The target is a BRCT domain-containing protein from Enterococcus cecorum.

Target sequence: MKNKIEGKRFTFTGTLNTMNRHEAEDRVLNLHGIVQQFVSGNTDYLVTGNYQLSLFEPELVTRKRKMADKLLSQGSDLKIINEDIFLEMIKL

Starting minibinder sequence: DNYKDSSALTRGQLADILQDIEDYYMMEKGRPLSAESAARIFSYLEMYKQGRISKRETLRLIKEVLAQ

Here is the predicted structure of the unmutated complex.
């Protein structure tokens, strides 16, 4: 089985449906991944949660998302993923 | 564009929303949101969840705190 988390740097934004953020971060750490509070040049994944729950999140999520989009335009290998993809990655 | 009831939010989701607001403030101001301001914002989020204030009012109140 291939661990897709090990050595990868994750940042979270928005709300997840299946778990709180601390639980998601713990899953990454237990799989030997790295959790980052902010998106930076070495971030591998931005996990985007649900945006439909709050007007407050689009503006705030936009800040982290804007940084990610900028890095992508500069040739970064960063990937923006949703909760479903994240859940698949943390399986076994 | 979703008109669904705010009561579907959990307290854990409110805490995660607050964390995103705190992260936003740090990125904008270069300093952490005070504990007092964070508590105030969380109370507005709880009032929104309870249906006591609208989404628009909640956003306005949060923005007032963040402007300080």

Every structure and every effect on binding described here is a computer prediction, not a measurement.

## Step 1: Positions 13, 20 and 59

The binder changes Q to Y at position 13, D to G at position 20 and L to V at position 59, and the result ranks lower than the starting design, which remains the baseline.

Originally, binder Q13 rests against target T15 and binder L59 against target F56. Binder D20 hydrogen-bonds to the backbone of target G14 and forms salt bridges with target R21 and K64. The variant cannot be placed reliably on the target. Losing the aspartate is a plausible cause, but the three edits cannot be separated.

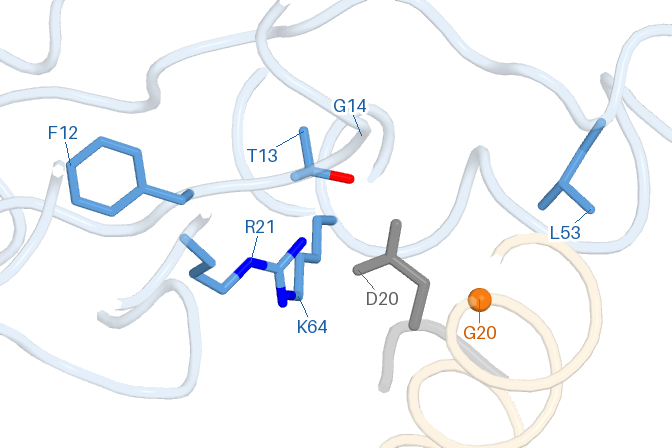
D to G at binder position 20, with the old residue in gray, the new in orange, and target residues including G14, R21 and K64 in blue. The close-ups each come from a single predicted structure, whose polar contacts are dashed; some don't hold up in repeat predictions, and the text doesn't count them.

## Step 2: Position 59

Changing L to M at position 59 leaves the ranking about the same. In the binder's third helix, leucine touches target F56, while the longer methionine also reaches target E57 and L60. Touching more of the surface brings no clear predicted gain, and the baseline keeps leucine.

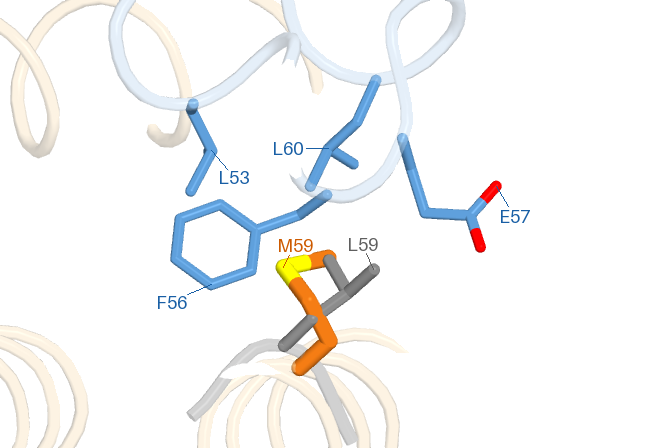
L to M at binder position 59, with target L53, F56, E57 and L60.

## Step 3: Position 16

D to V at position 16 is predicted to destabilize the complex. The aspartate, in the binder's first helix, lies against target R21 and hydrogen-bonds to its backbone. Valine's side chain cannot make that bond, which may be why the variant has no dependable binding arrangement. The edit is dropped.

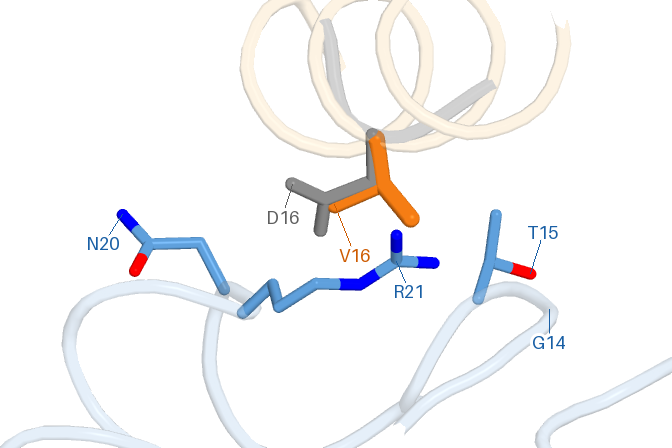
D to V at binder position 16, overlaid on the earlier design's pose, with target G14, T15, N20 and R21.

## Step 4: Position 16

With D to H at position 16, the design is a poorer predicted binder than the baseline, and its placement is again uncertain. Histidine can form hydrogen bonds, so polarity alone seems insufficient. The site beside target R21 probably suits a small, negatively charged acceptor, and aspartate stays.

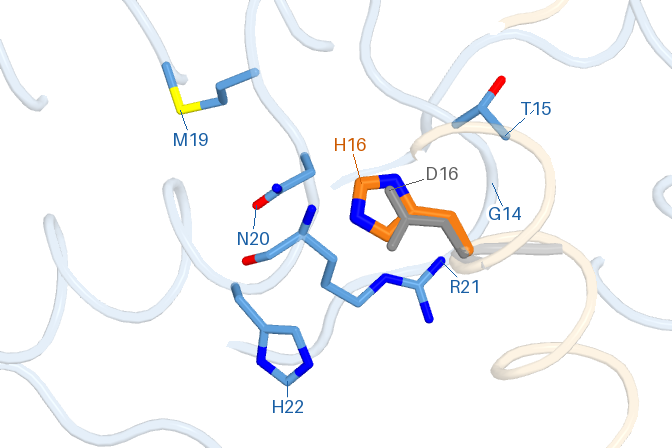
D to H at binder position 16, overlaid on the earlier design's pose, with target residues including N20, R21 and H22.

## Step 5: Position 45

L to F at position 45 is computed to be roughly neutral. This leucine in the binder's second helix has no consistent contact with the target, whereas phenylalanine reaches target F56. Binder I17 also gains contact with that ring, while binder K55 loses it. The changes may offset one another, and the edit is not kept.

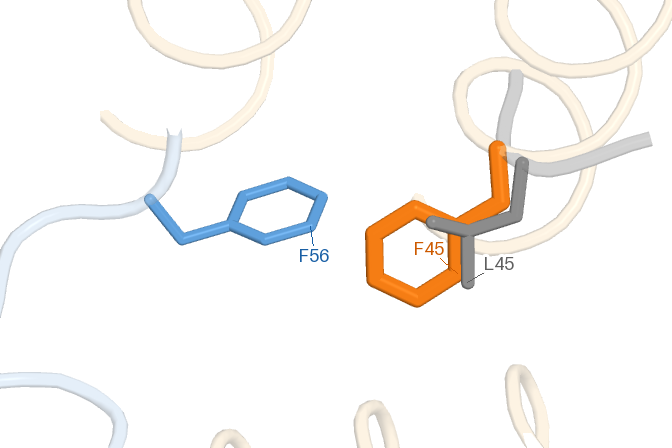
L to F at binder position 45, with target F56.

## Step 6: Position 55

Swapping K to D at position 55 is predicted to stabilize the complex, and this design becomes the baseline.

The lysine, in the binder's third helix, lies against target L55 and F56, while the aspartate only grazes target L53 and L55. These contacts do not explain the gain. The edit shortens the side chain and reverses its charge, and either could matter.

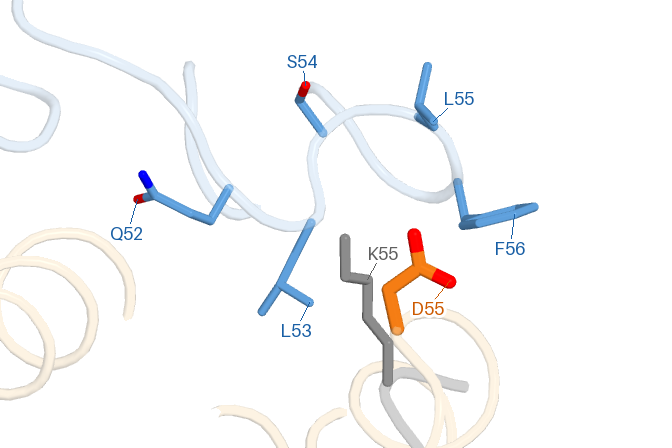
K to D at binder position 55, with target residues including L53, L55 and F56.

## Step 7: Position 9

After L to Y at position 9, the modelled interaction gets weaker. In the current baseline, this binder loop leucine sits against target Q52. Tyrosine instead hydrogen-bonds to that residue's backbone. Farther away, binder K63 gains contact with target E57, and binder Y24 loses contact with target R63. The new bond apparently does not make up for the altered packing, so leucine stays.

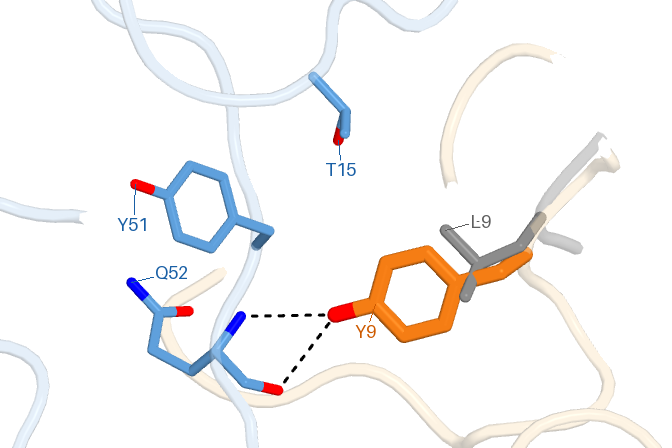
L to Y at binder position 9, with target T15, Y51 and Q52.

## Step 8: Position 9

L to K at position 9 is computed to be unfavorable. Lysine gives up the leucine's contact with target Q52 and moves to target N17, lying against it and hydrogen-bonding to its backbone. A polar group must shed water to form such a bond, so the net return may be smaller than that of simple nonpolar packing. The baseline is unchanged.

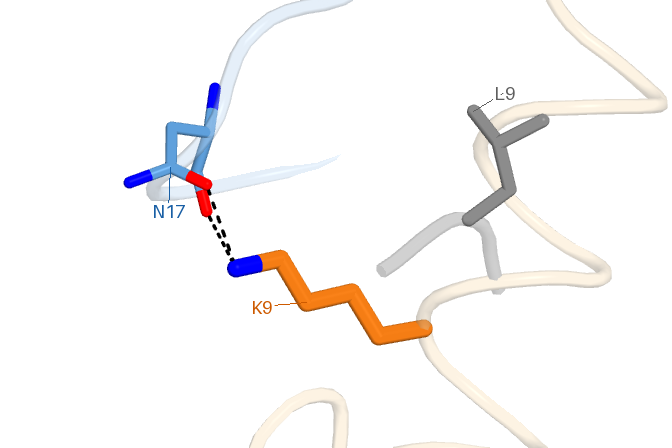
L to K at binder position 9, with the old binder overlaid on the new pose and target N17 shown.

## Step 9: Position 24

Changing Y to R at position 24 gives a far poorer predicted binder. From the binder's first helix, tyrosine spreads across target E59, L60 and R63. Arginine hydrogen-bonds to the backbone of target E59 and still touches R63, but loses L60. The likely costs are the missing aromatic surface and a positive charge beside the target's own arginine. Tyrosine is retained.

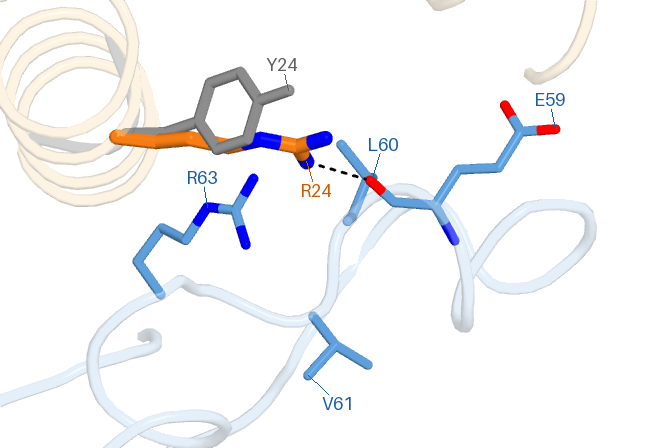
Y to R at binder position 24, with target E59, L60, V61 and R63.

## Step 10: Positions 26, 48 and 59

This step combines M to I at position 26, Y to W at position 48 and L to V at position 59. The design ranks higher, and all three edits enter the baseline.

Binder position 26, in the first helix, keeps its contact with target F38. In the second helix, tryptophan lies against target Q52, where tyrosine met target L53. In the third, valine only brushes target F56 and L60, where the baseline's leucine met target L53 and E57. The nonpolar surfaces may fit better overall, but no single edit can take the credit.

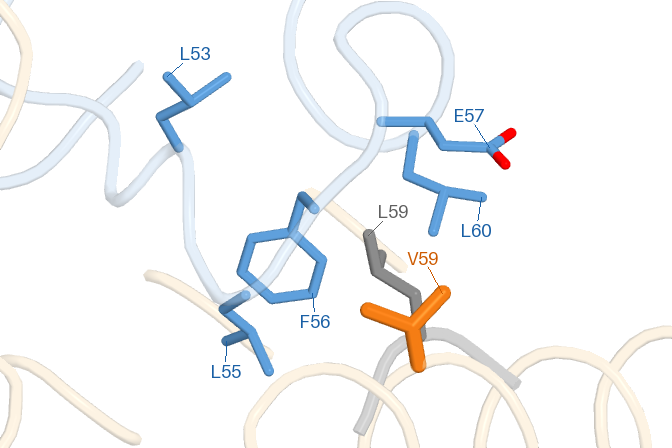
L to V at binder position 59, with target L53, L55, F56, E57 and L60.

## Step 11: Position 4

With K to Y at position 4, the modelled interaction gets stronger, and the edit is carried forward. In the binder's N-terminal loop, lysine hydrogen-bonds to target N17. Tyrosine instead settles against target Q52, which binder L9 and W48 also touch. A broad, fairly rigid ring joining that cluster may be worth more than a hydrogen bond from a flexible lysine.

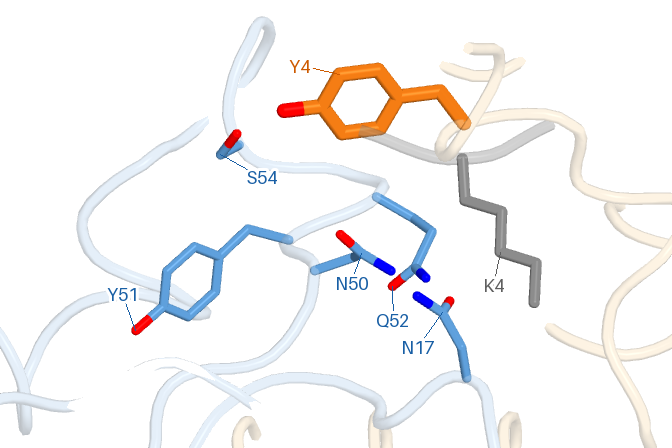
K to Y at binder position 4, with target residues including N17, Y51 and Q52.

## Step 12: Position 13

Q to L at position 13 is predicted to destabilize the complex greatly. The glutamine, in the binder's first helix, rests on target T15 and hydrogen-bonds to the backbone of target L16. Leucine preserves the packing but cannot make the bond, and binder L9 also loses contact with target Q52. The amide may help hold this end of the binder in place, and the baseline keeps it.

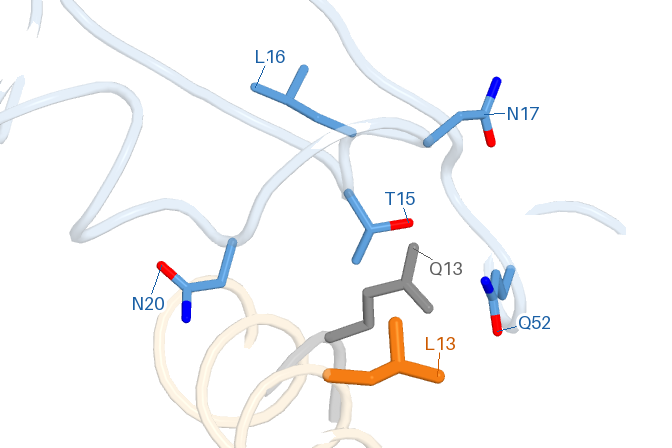
Q to L at binder position 13, with target residues including T15, L16 and Q52.

## Step 13: Position 9

L to Y at position 9, now on a baseline carrying Y4 and W48, ranks far lower. This time the tyrosine both lies against target Q52 and hydrogen-bonds to its backbone, while binder D55 shifts from target F56 to target L55. The contacts do not account for so large a drop, though crowding around target Q52 is possible. Leucine stays.

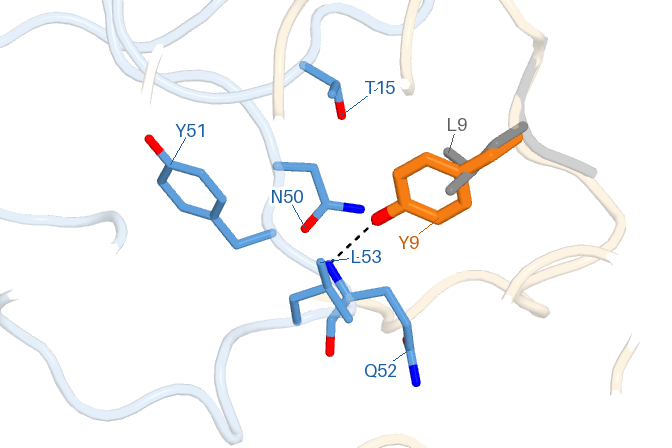
L to Y at binder position 9, with target residues including Y51, Q52 and L53.

## Step 14: Position 13

Q to V at position 13 is computed to be strongly unfavorable and is discarded. Like leucine, valine still touches target T15, but the bond to the backbone of target L16 disappears, as does the contact between binder L9 and target Q52. Nonpolar side chains of different sizes fare alike, which points to the missing amide as the cause.

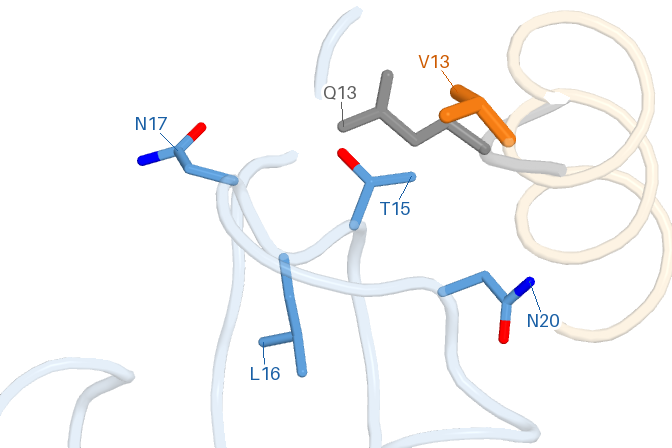
Q to V at binder position 13, with target T15, L16, N17 and N20.

## Step 15: Positions 3, 55 and 66

The edits are Y to Q at position 3, D to H at position 55 and L to I at position 66. Together they make a much poorer predicted binder, and none is kept.

Binder position 3, in the loop, has no lasting target contact either way. At position 55, histidine keeps the aspartate's current contact with target F56, adds target L53 and hydrogen-bonds to the backbone of target Q52. Binder I66 sits against target L60, which leucine only skimmed, and binder D23 gains packing against target Q37. These added contacts leave the drop unexplained. Removing the aspartate favored in step 6 may contribute, but that edit is not isolated here.

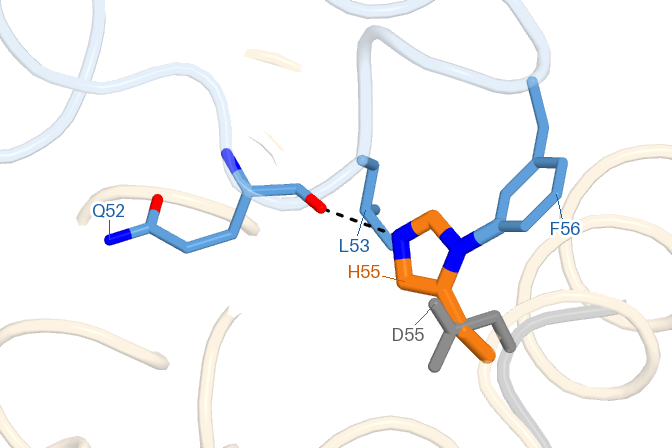
D to H at binder position 55, with target Q52, L53 and F56.

## Step 16: Position 8

A to E at position 8 ranks lower, so alanine stays. Neither side chain makes a persistent contact with the target from this binder loop, so the contacts offer no explanation. An effect on loop shape or longer-range electrostatics is conceivable.

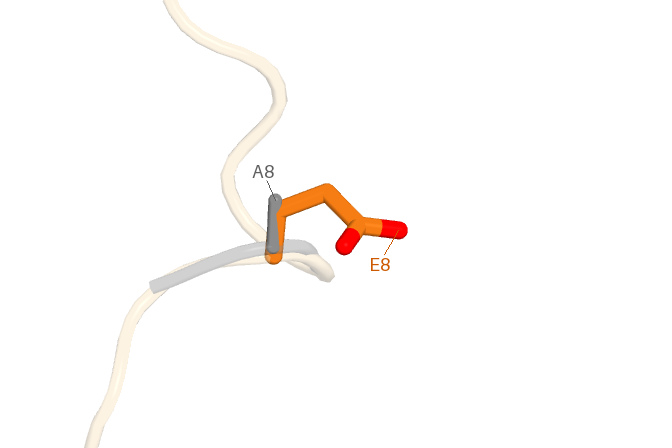
A to E at binder position 8, with no target residue near enough to be shown.

## Step 17: Position 28

Following E to Q at position 28, the modelled interaction gets much weaker. Glutamate, in the binder's first helix, forms a salt bridge with target R63, while glutamine hardly reaches that residue. Because the side chains are nearly the same size, the negative charge is probably what matters. The baseline keeps glutamate.

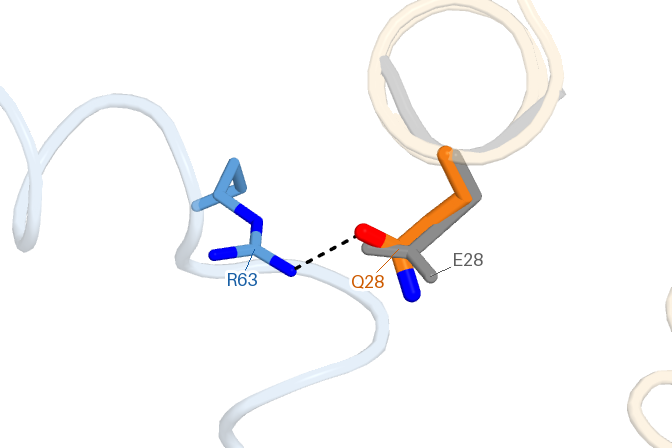
E to Q at binder position 28, with target R63.

## Step 18: Positions 4, 10 and 13

Y to K at position 4, T to Q at position 10 and Q to L at position 13 are together computed to be highly unfavorable, and the baseline stands.

In the binder's loop, position 4 loses target Q52 and position 10 loses its faint contact with target N20. Binder L13 touches target T15 but lacks the bond to target L16. Binder L9 also leaves target Q52, while binder T58 picks up target L53. Steps 11 and 12 suggest that the edits at positions 4 and 13 both cost something, while the effect at position 10 is unknown.

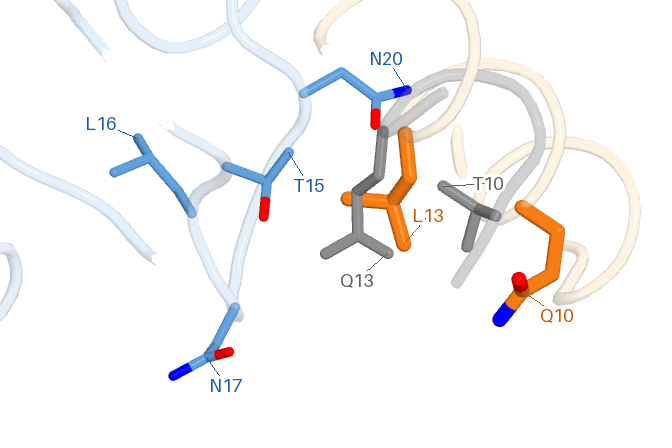
Q to L at binder position 13 and T to Q at position 10, with target T15, L16, N17 and N20.

## Step 19: Position 17

I to K at position 17 ranks far lower and is not adopted. Isoleucine lies against target T15, on the same face of the first helix as binder Q13 and D20. With lysine, no trustworthy placement on the target emerges. A charge in this closely packed stretch is probably hard to accommodate.

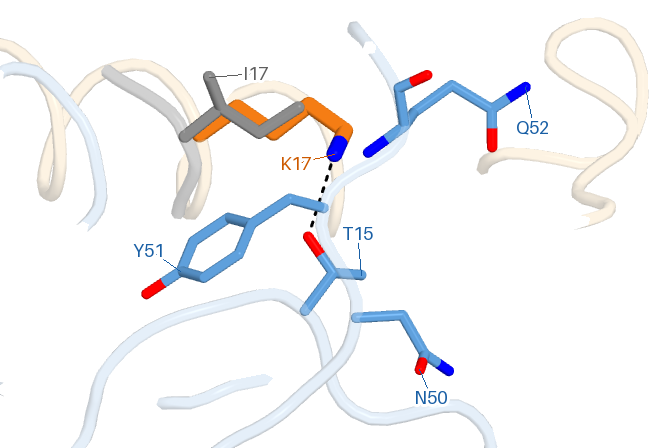
I to K at binder position 17, with target T15, N50, Y51 and Q52.

## The final design and what this target favors

The best design is the baseline reached in step 11, a far better predicted binder than the start, with a confidently modelled interface. It carries K to Y at position 4, M to I at position 26, Y to W at position 48, K to D at position 55 and L to V at position 59.

Final sequence: DNYYDSSALTRGQLADILQDIEDYYIMEKGRPLSAESAARIFSYLEMWKQGRISDRETVRLIKEVLAQ

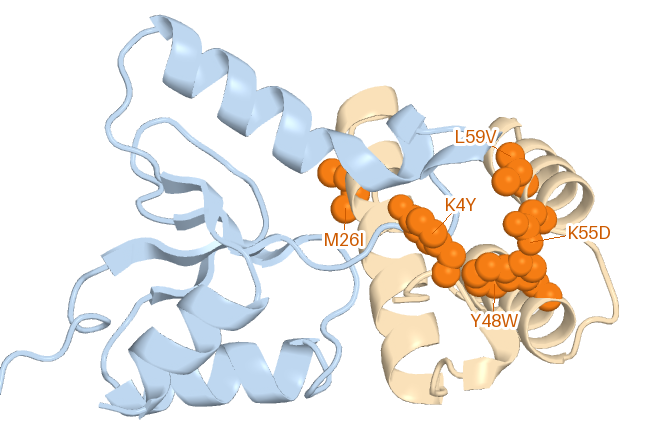
The whole final complex, with the target in pale blue, the binder in pale orange and the side chains that differ from the start as orange spheres.

The predictions favor a binder whose first helix carries most of the interface. Its polar residues Q13, D16 and D20 hydrogen-bond to the target backbone at L16, R21 and G14, respectively. Its acidic side chains meet the target's positive ones: binder D20 pairs with target R21 and K64, binder D23 with target K64, and binder E28 with target R63. Nonpolar and aromatic packing fills in around them, with binder I17 on target T15, binder I21 and Y24 on target L60, and binder I26 and M27 on target F38. Single edits support the choices at binder positions 13, 16, 17, 24 and 28, while the others rest on modelled contacts or combined edits.

Around target Q52, the predictions favor an aromatic residue at binder position 4 and leucine at position 9. They prefer aspartate to lysine at binder position 55, beside target F56. Binder W48 and V59 both touch target L53 in the final model, though they are favored only as a set with I26.

The changes to avoid, by these predictions, are removing the first helix's hydrogen bonds to the target backbone, neutralizing binder E28, putting a positive charge at binder position 17 or 24, and placing glutamate at position 8. Tyrosine and lysine at binder position 9 are also disfavored, even though each adds a hydrogen bond.